User: The target is the head-tail adaptor protein from Rhodobacterales, and the sequence may be one domain of it.
Target sequence: MNAFATAMNMIFTDPNMAMDAIWFTGGTGPGVAIRVIRKSSDEITPFGAGRIQSETTQIDARVADMPTPASGDQIRIGQEDFILQGDPKLDRERLIWTLNTRTP
The binder is a nanobody, numbered straight along its chain.
Starting sequence, the first reference: QVQLVESGGGLVQAGGSLRLSCTASGRTISVYMYAWFRQAPGKEREFLATVVLHYPRTYYMDSVKGRFTISRDKGKNTVYLQMDSLKPEDTAVYYCTARSPDYKSPDYWGQGTQVTVSS

The two are predicted to dock like this:
């Protein structure tokens, strides 16, 4: 078992940290229910020269829930829609996608 | 170079308490979450507890919930594990870990500190 897999699963099942969402491949179709963590720029600690720009919404999702994310996919959280842009970023442990998004 | 350093381990009688500390040595690092793991002789490494920074929330495995408390020192890259009501089966090497918010950075691990609980 990956060292952090259990920890990440606890975080993603906590209703105070993660929220329900629907993932739509290609922005259409029936969608897949997933759990996500929505991050603002204030919630991401900047790291030197590689700082993330504050104008995009980042969404984290577990690889097990969202095995094939692609640019152009849509995630709906409540009444808000987010479109994946650019390549999804996989963490070193291959547990979590970090997804840059825009609004439609 | 960044190194996590655990301290506070040692020998303690069953029912006793220890407080482990974990501090970054070297350059300052950005941390998304800290976690504690342990490994007893002949066993797999076991996740124990984690704290997620910024939205400070803590999570515990059932085997330690109510006995162990993870916390951090605000303004420092220091995390603690308060261990109460220790049992002989808690004997292990304890490791702290840190995960950076930057996906390109590795996860950081300490070298471990020995905790021995005598009956």
């Amino acid at each position: 078992m990956n060292a952090f897999a259990t920890a990440m699963n606890m975080i993603f099942t906590d209703p105070n940290m993660a929220m329900d969402a629907i993932w739509f491949t290609g922005g259409t179709g029936p969608g897949v229910a997933i759990r996500v963590i929505r991050k603002s720029s204030d919630e991401i600690t900047p790291f030197g020269a590689g700082r993330i720009q504050s104008e995009t919404t980042q969404i984290d999702a577990r690889v097990a829930d969202m095995p094939t994310p692609a640019s152009g996919d849509q995630i709906r959280i409540g009444q808000e829609d987010f479109i994946l842009q650019g390549d999804p970023k996989l963490d070193r442990e291959r547990l979590i996608w970090t997804l840059n998004t825009r609004t439609p | 170079q960044v190194q996590l350093v655990e301290s506070g381990g040692g020998l303690v009688q069953a029912g006793g308490s220890l407080r482990l500390s974990c501090t970054a040595s070297g350059r300052t690092i950005s941390v998304y979450m800290y976690a504690w793991f342990r490994q007893a002789p002949g066993k797999e490494r076991e996740f124990l507890a984690t704290v997620v920074l910024h939205y400070p929330r803590t999570y515990y495995m059932d085997s330690v919930k109510g006995r162990f408390t993870i916390s951090r020192d605000k303004g420092k890259n220091t995390v603690y594990l308060q261990m109460d009501s220790l049992k002989p089966e808690d004997t292990a090497v304890y490791y702290c870990t840190a995960r950076s918010p930057d996906y390109k950075s590795p996860d950081y691990w300490g070298q471990g500190t020995q905790v021995t609980v005598s009956s």

Advisor: Nothing here has been measured in a laboratory: the structures are computed, and each effect is called from a structure prediction model's own score for the interface.

User: The first candidate carries two substitutions in the third CDR loop, Ser105 to Pro and Pro106 to Leu. What do they do?

Advisor: In the reference, Ser105 and Pro106 both sit at the edge of the interface, each just grazing the target's Arg92. The calculation disfavors the pair, so the reference stays as it is. The model gives no trustworthy placement for the new side chains, so there are no new contacts to read. One possibility is that moving the proline changes the shape of the loop, but the pair can't be split into separate effects.

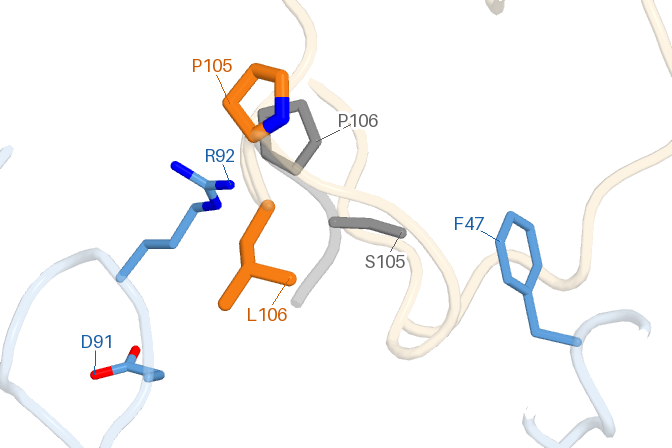
Ser105 to Pro and Pro106 to Leu, with the old side chains gray, the new ones orange and the target's Phe47, Asp91 and Arg92 blue, the candidate laid onto the reference pose. The close-ups each come from a single predicted structure, whose polar contacts are dashed; a bond that most other predictions lack is treated as absent in the text.

User: Next, Val52 to Phe in the second CDR loop, together with Lys104 to Pro in the third. What were those residues touching?

Advisor: Val52 packs against the target's Ile11 and Met17. Lys104 makes a hydrogen bond to Arg92 through its backbone, not its side chain. With both changed, predicted binding is weaker, and neither substitution is kept. The modelled pose is too uncertain to show what Phe52 or Pro104 touches. Proline has no backbone N–H to offer and phenylalanine is much bulkier than valine, so either could plausibly hurt; the result doesn't say which does.

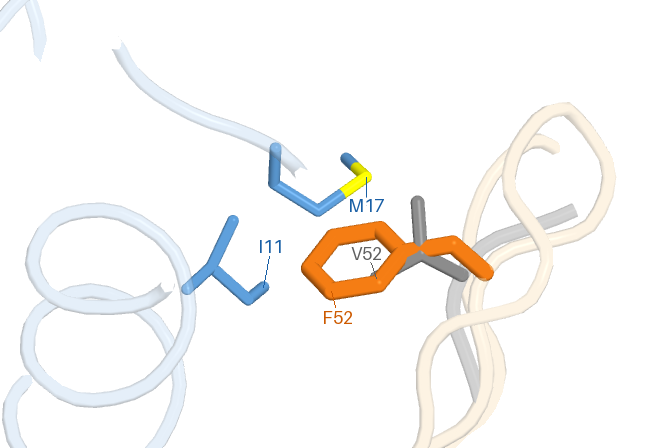
Val52 to Phe beside the target's Ile11 and Met17, the candidate laid onto the reference pose.

User: What about His54 to Arg, also in the second CDR loop?

Advisor: His54 has no lasting contact with the target in the reference, so there is little to lose directly. Even so, the substitution is predicted to be harmful, and His54 stays. The model doesn't commit to a position for Arg54. Arginine is longer and carries a full positive charge, but the contacts don't explain why that should matter here.

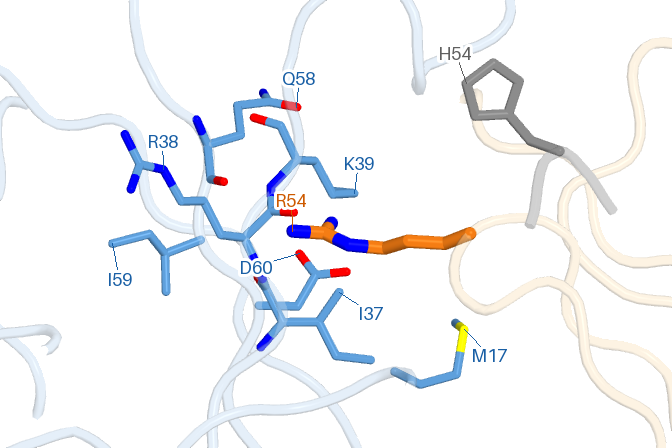
His54 to Arg near the target's Met17, Ile37, Arg38, Lys39, Gln58, Ile59 and Asp60, the candidate laid onto the reference pose.

User: Now Tyr59 to His, near the end of the second CDR loop.

Advisor: Tyr59 does two jobs: it packs against the target's Met10, Ile11 and Asp14, and it hydrogen-bonds to Asp14. Predicted affinity is lower with histidine, so tyrosine remains in the reference. No reliable contacts can be assigned to His59. A likely reason is that histidine's smaller, more polar ring covers Met10 and Ile11 less well.

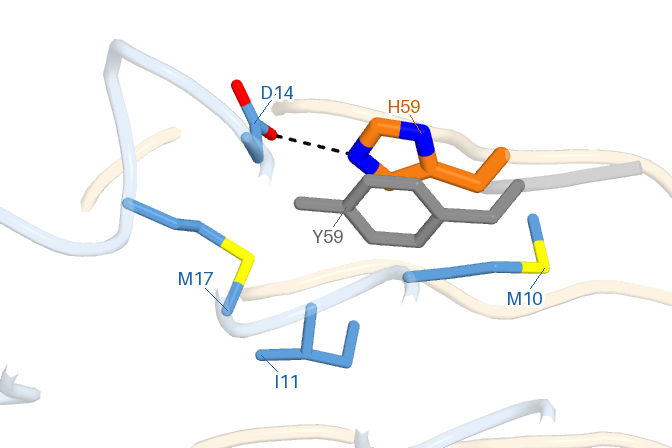
Tyr59 to His beside the target's Met10, Ile11, Asp14 and Met17.

User: The next candidate combines Lys104 to Gly with Asp107 to Thr, both in the third CDR loop.

Advisor: Lys104 still supplies its backbone hydrogen bond to Arg92. Asp107 packs against the target's Phe4, but its negative charge lies close to another, on the target's Glu93. The calculation comes out against this pair, and the reference doesn't change. The predicted placement is too unsure to reveal new contacts. Threonine does remove the charge beside Glu93, while glycine can make the loop more flexible; any benefit from one could be hidden by harm from the other.

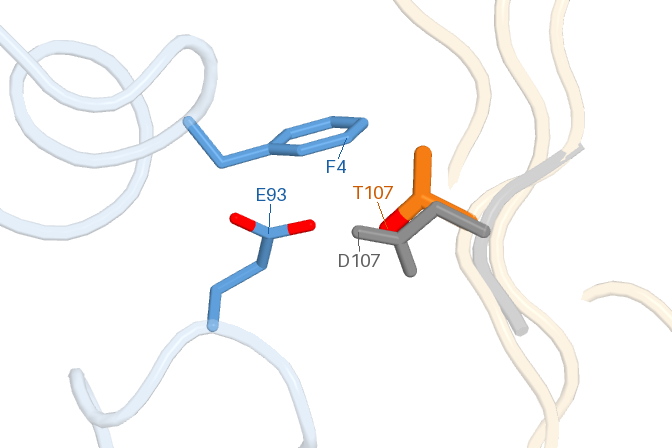
Asp107 to Thr beside the target's Phe4 and Glu93, the candidate laid onto the reference pose.

User: How does Lys104 to Tyr fare by itself?

Advisor: The residue being replaced is the one whose backbone bonds to Arg92. This substitution is predicted to be harmless: the candidate ranks about level with the reference, which is kept. Tyr104 lightly brushes the target's Lys89, and the backbone bond to Arg92 is no longer listed. The small new contact may make up for some of that loss, though the contacts don't settle it.

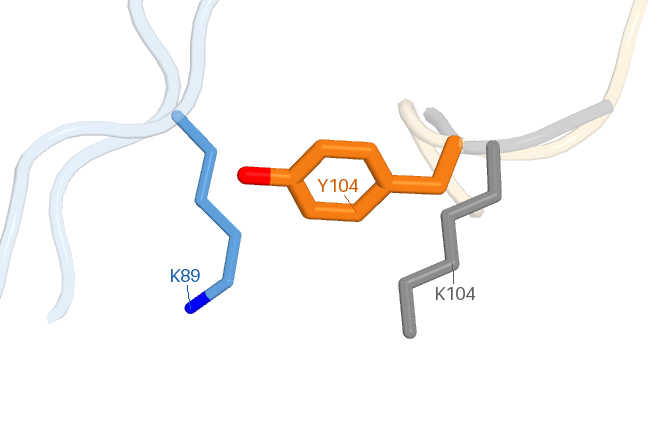
Lys104 to Tyr near the target's Lys89.

User: And Ser105 to Tyr, one position along?

Advisor: Ser105 is small and only skims Arg92. Exchanging it for the large aromatic residue gives weaker predicted binding, and serine stays. Tyr105 has no dependable position in the model. Its bulk may be hard to fit in this part of the loop, but that is an inference from size alone.

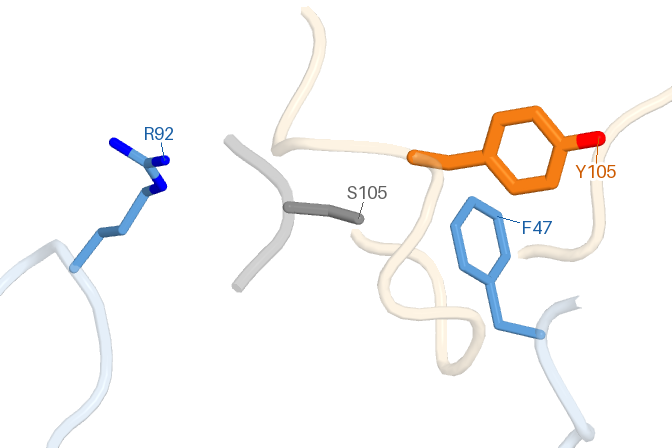
Ser105 to Tyr near the target's Phe47 and Arg92, the candidate laid onto the reference pose.

User: Asp107 comes up again, this time as Asp107 to Phe with nothing else changed.

Advisor: The aspartate packs against Phe4 and sits near the like charge of Glu93. Phenylalanine takes away that charge clash and offers an aromatic ring close to Phe4, yet the calculation disfavors it. The reference keeps Asp107. The model isn't sure where Phe107 goes. The ring may be too large for the space, or poorly suited to a place beside charged Glu93; removing the negative charge is evidently not enough on its own.

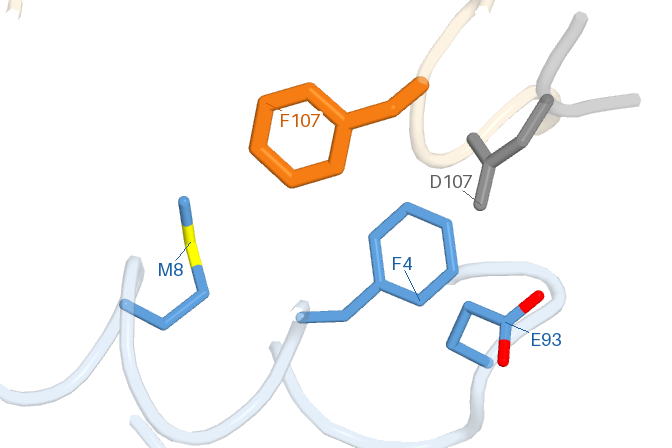
Asp107 to Phe beside the target's Phe4, Met8 and Glu93.

User: Then Pro106 to Gln, without any change at Ser105.

Advisor: Pro106 makes only slight contact with Arg92. Predicted affinity drops when glutamine replaces it, and the proline is retained. No new contact can be read with confidence. Proline is stiffer than glutamine, so its value may lie in holding the loop's shape more than in touching the target.

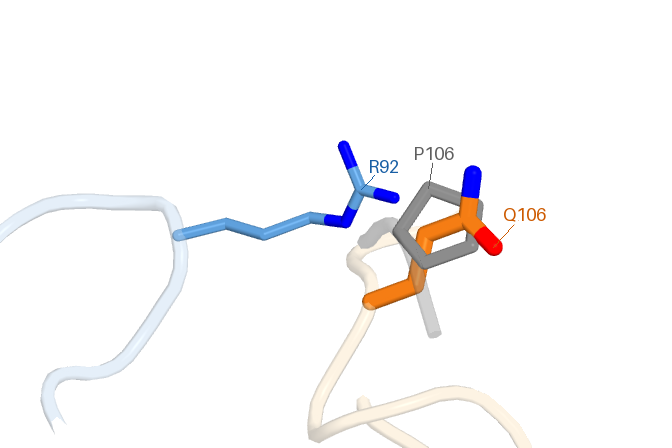
Pro106 to Gln near the target's Arg92, the candidate laid onto the reference pose.

User: What happens with Lys104 to Asp, which reverses the charge?

Advisor: The contact at stake is again the backbone hydrogen bond to Arg92. An acidic side chain might look attractive beside an arginine, but this substitution is predicted to be harmful, and Lys104 stays. The model finds no firm position for Asp104. The target's Asp91 and Glu93 flank Arg92, so a further negative charge may be unwelcome here.

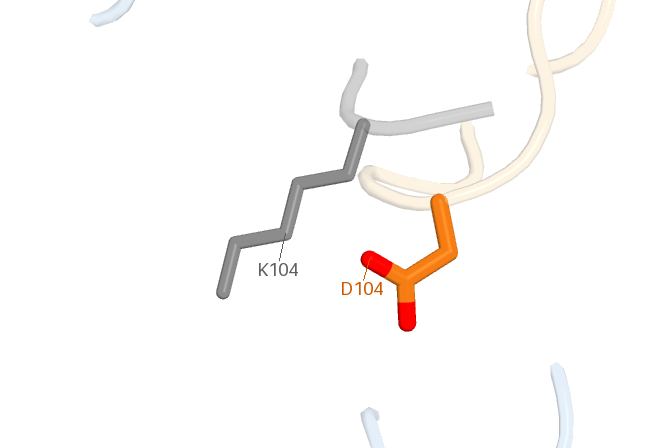
Lys104 to Asp, the candidate laid onto the reference pose, with no target residue close enough to be drawn.

User: The next candidate has Thr97 to Asn and Tyr103 to Arg, both in the third CDR loop.

Advisor: Thr97 packs against Phe4, and Tyr103 packs against Lys89. Together the substitutions make predicted binding weaker, so neither is carried forward. Their contacts can't be assigned with confidence. Arginine brings a positive charge toward the positive charge of Lys89, which could contribute, but the asparagine came along too and the two effects aren't separated.

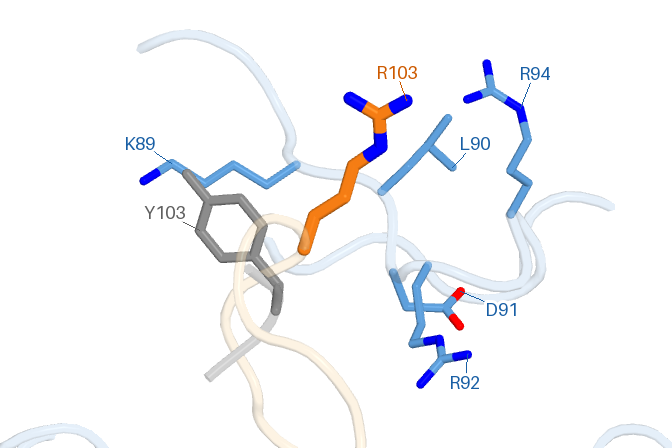
Tyr103 to Arg near the target's Lys89, Leu90, Asp91, Arg92 and Arg94.

User: Does Tyr103 to His, alone, tell us more?

Advisor: It tests the packing against Lys89 without the change at Thr97. The calculation disfavors this one as well, and Tyr103 is kept. His103 isn't placed clearly enough to compare its contacts. Histidine keeps an aromatic ring but a smaller one, so the larger surface of tyrosine may be what suits Lys89.

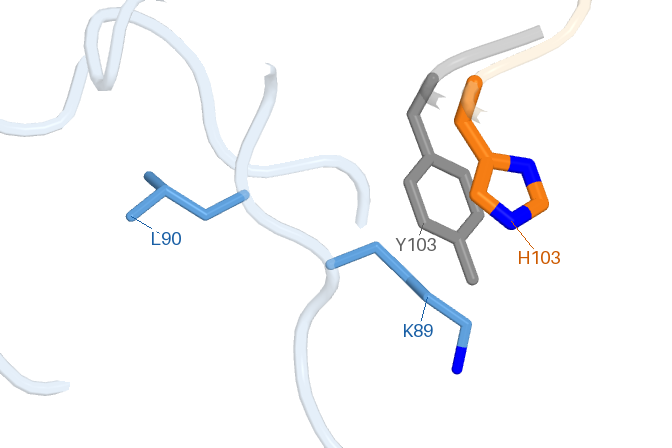
Tyr103 to His near the target's Lys89 and Leu90, the candidate laid onto the reference pose.

User: Back to position 107, with Asp107 to Ser.

Advisor: The starting point is the same: packing against Phe4, with a like charge close to Glu93. Here the calculation favors the substitution, and the candidate becomes the new reference. Ser107 still packs against Phe4 and now hydrogen-bonds to Glu93. A small, neutral, polar residue probably suits the spot because it removes the repulsion and can bond with the acid, something phenylalanine's side chain can't do.

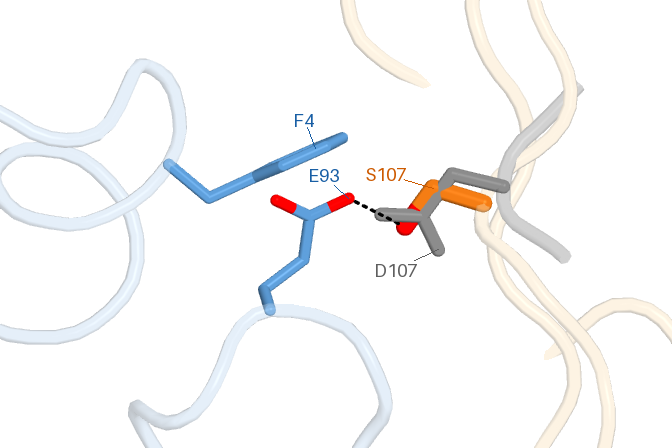
Asp107 to Ser beside the target's Phe4 and Glu93.

User: With Ser107 in the reference, what does Pro106 to Glu do next to it?

Advisor: Pro106 still has no more than a glancing contact with Arg92. Glutamate could in principle attract that arginine, but predicted affinity is much lower, and the reference is unchanged. The model gives no convincing position for Glu106. The loss of proline's stiffness may matter again, and the added negative charge near Glu93 could make things worse.

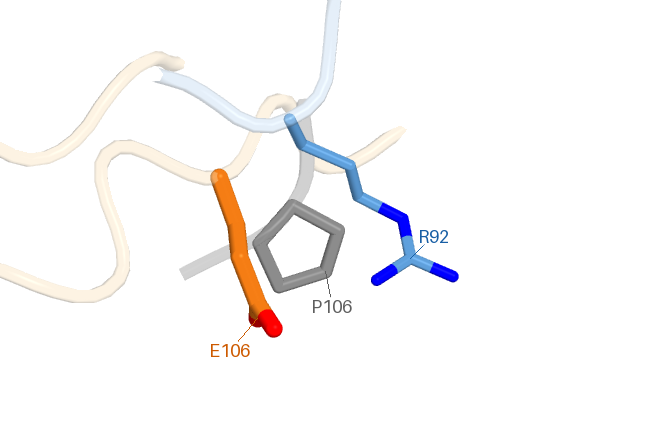
Pro106 to Glu near the target's Arg92.

User: Now a pair on two different loops: Ile29 to Leu in the first CDR and Val52 to Lys in the second.

Advisor: Ile29 packs against the target's Phe47, and Val52 against Ile11 and Met17. The pair is predicted to be strongly harmful, and both original residues stay. Neither new side chain is placed with confidence. Leucine is a mild change from isoleucine, whereas lysine puts a charge where valine met two greasy side chains. That makes lysine the likelier culprit, though no candidate tests either one alone.

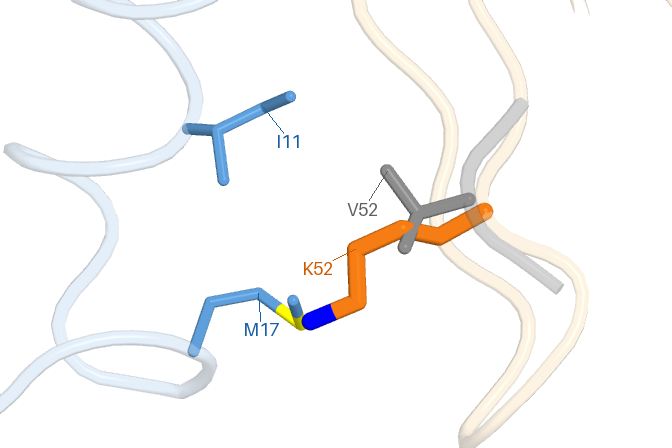
Val52 to Lys beside the target's Ile11 and Met17, the candidate laid onto the reference pose.

User: What about Tyr32 to Phe in the first CDR loop, which removes only a hydroxyl group?

Advisor: Tyr32 lies lightly against the target's Met17 and Ile37. Predicted binding is stronger with phenylalanine, so this candidate becomes the reference, now holding Phe32 and Ser107. Phe32 itself makes just a slight contact, with Ile11, while Arg57 of the binder gains packing against Asp14. The less polar ring may be more at ease among these hydrophobic residues, but such small contact changes don't fully account for the gain.

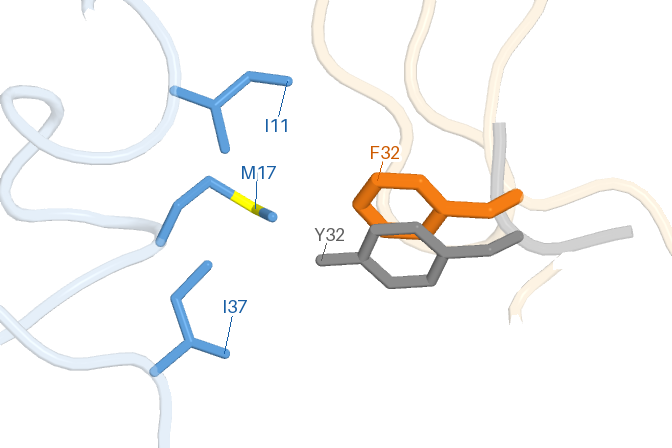
Tyr32 to Phe near the target's Ile11, Met17 and Ile37.

User: Pro106 to Val is next, swapping one hydrophobic residue for another.

Advisor: As before, the proline only just meets Arg92. The substitution is heavily disfavored, and Pro106 stays in the reference. This time the pose can be read. Val106 has no lasting contact, and the damage appears around it: Tyr103 and Lys104 lose their backbone hydrogen bonds with Arg92, and Trp109 no longer packs against Phe4. Arg99 gains packing against Asp91, which evidently doesn't compensate. This fits the idea that proline helps hold the loop in shape.

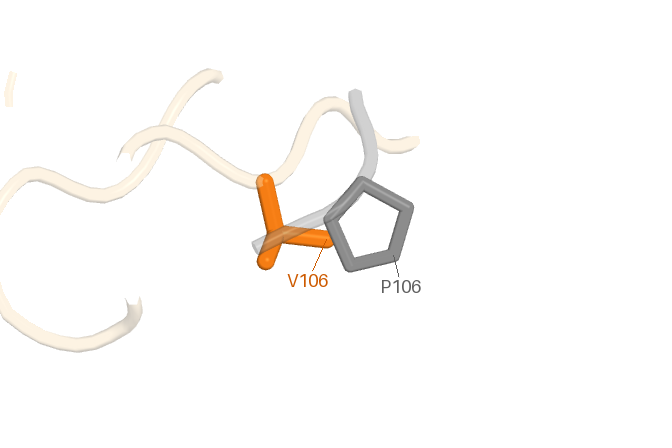
Pro106 to Val, with the old binder laid onto the new pose and no target residue close enough to be drawn.

User: And the candidate with Pro101 to Glu and Lys104 to Arg, both in the third CDR loop?

Advisor: Pro101 has no steady contact with the target, and Lys104 provides its backbone bond to Arg92. The calculation favors the pair, and both substitutions enter the reference. Glu101 comes within light reach of the target's Lys39, an opposite charge. Arg104 keeps the backbone bond to Arg92, and Phe32 now packs against Met8 as well. Arginine also preserves lysine's positive charge. Since the two changes arrive together, the gain can't be assigned to either.

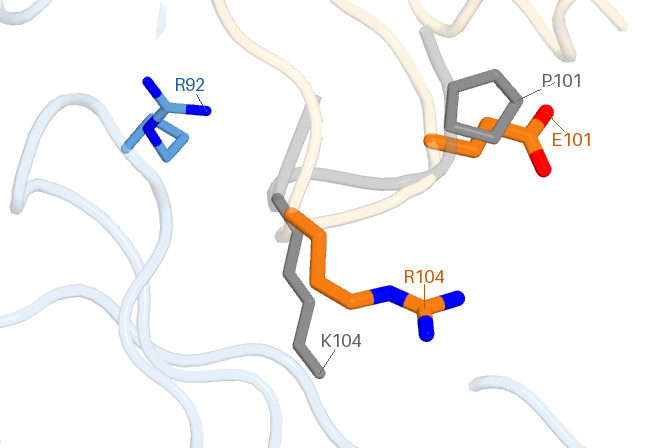
Pro101 to Glu and Lys104 to Arg near the target's Arg92.

User: Which design is the overall best, and how does it differ from the start?

Advisor: It is this last candidate, with Phe32, Glu101, Arg104 and Ser107. Its predicted binding is far stronger than that of the starting design, and the model is confident of its interface. Whether it binds in reality is unknown.
Final sequence: QVQLVESGGGLVQAGGSLRLSCTASGRTISVFMYAWFRQAPGKEREFLATVVLHYPRTYYMDSVKGRFTISRDKGKNTVYLQMDSLKPEDTAVYYCTARSEDYRSPSYWGQGTQVTVSS

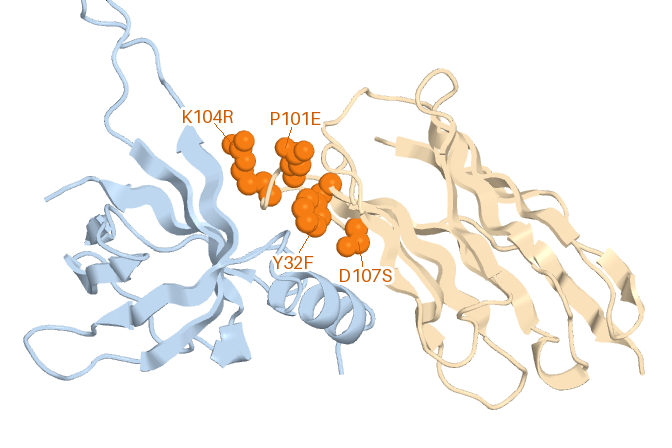
The whole final complex, with the target pale blue, the binder pale orange and the side chains that differ from the start as orange spheres.

User: So what does this target want from a binder?

Advisor: The predictions favor a binder that covers a greasy helical patch and also meets a charged loop beside it.

For the patch, Phe4, Met8, Met10 and Ile11 of the target call for hydrophobic and aromatic side chains. Met33, Phe37, Phe47, Val52, Tyr59 and Trp109 of the binder supply much of that cover, and Phe32 adds to it. Tyr59 also bonds to Asp14, and histidine is a poor replacement. Val52 is best left alone: both candidates that change it do worse, though each carries a second substitution.

Around the patch, charges need matching. Arg57 pairs with Asp14 and Arg99 with Asp91, and both salt bridges are present from start to finish. Beside Glu93, position 107 favors small, neutral serine over aspartate or phenylalanine. Threonine was tried only alongside a glycine at 104, so it remains unresolved.

Along the loop at Lys89 to Glu93, Tyr103 is worth keeping; histidine does worse, as does arginine in a paired change. At 104, aspartate is harmful, tyrosine is neutral, and arginine appears in a winning pair. Glycine and proline there occur only in losing pairs. A positive residue that keeps the backbone bond to Arg92 is therefore a reasonable choice, not a proven need.

Finally, avoid disturbing Pro106. Glutamine, glutamate and valine each lower predicted affinity on their own, and leucine does so in a pair, even though the proline hardly meets the target. Tyrosine at 105 and arginine at 54 are also disfavored. A residue with few contacts can still matter to the predicted fit, so a lack of contact isn't a license to change it.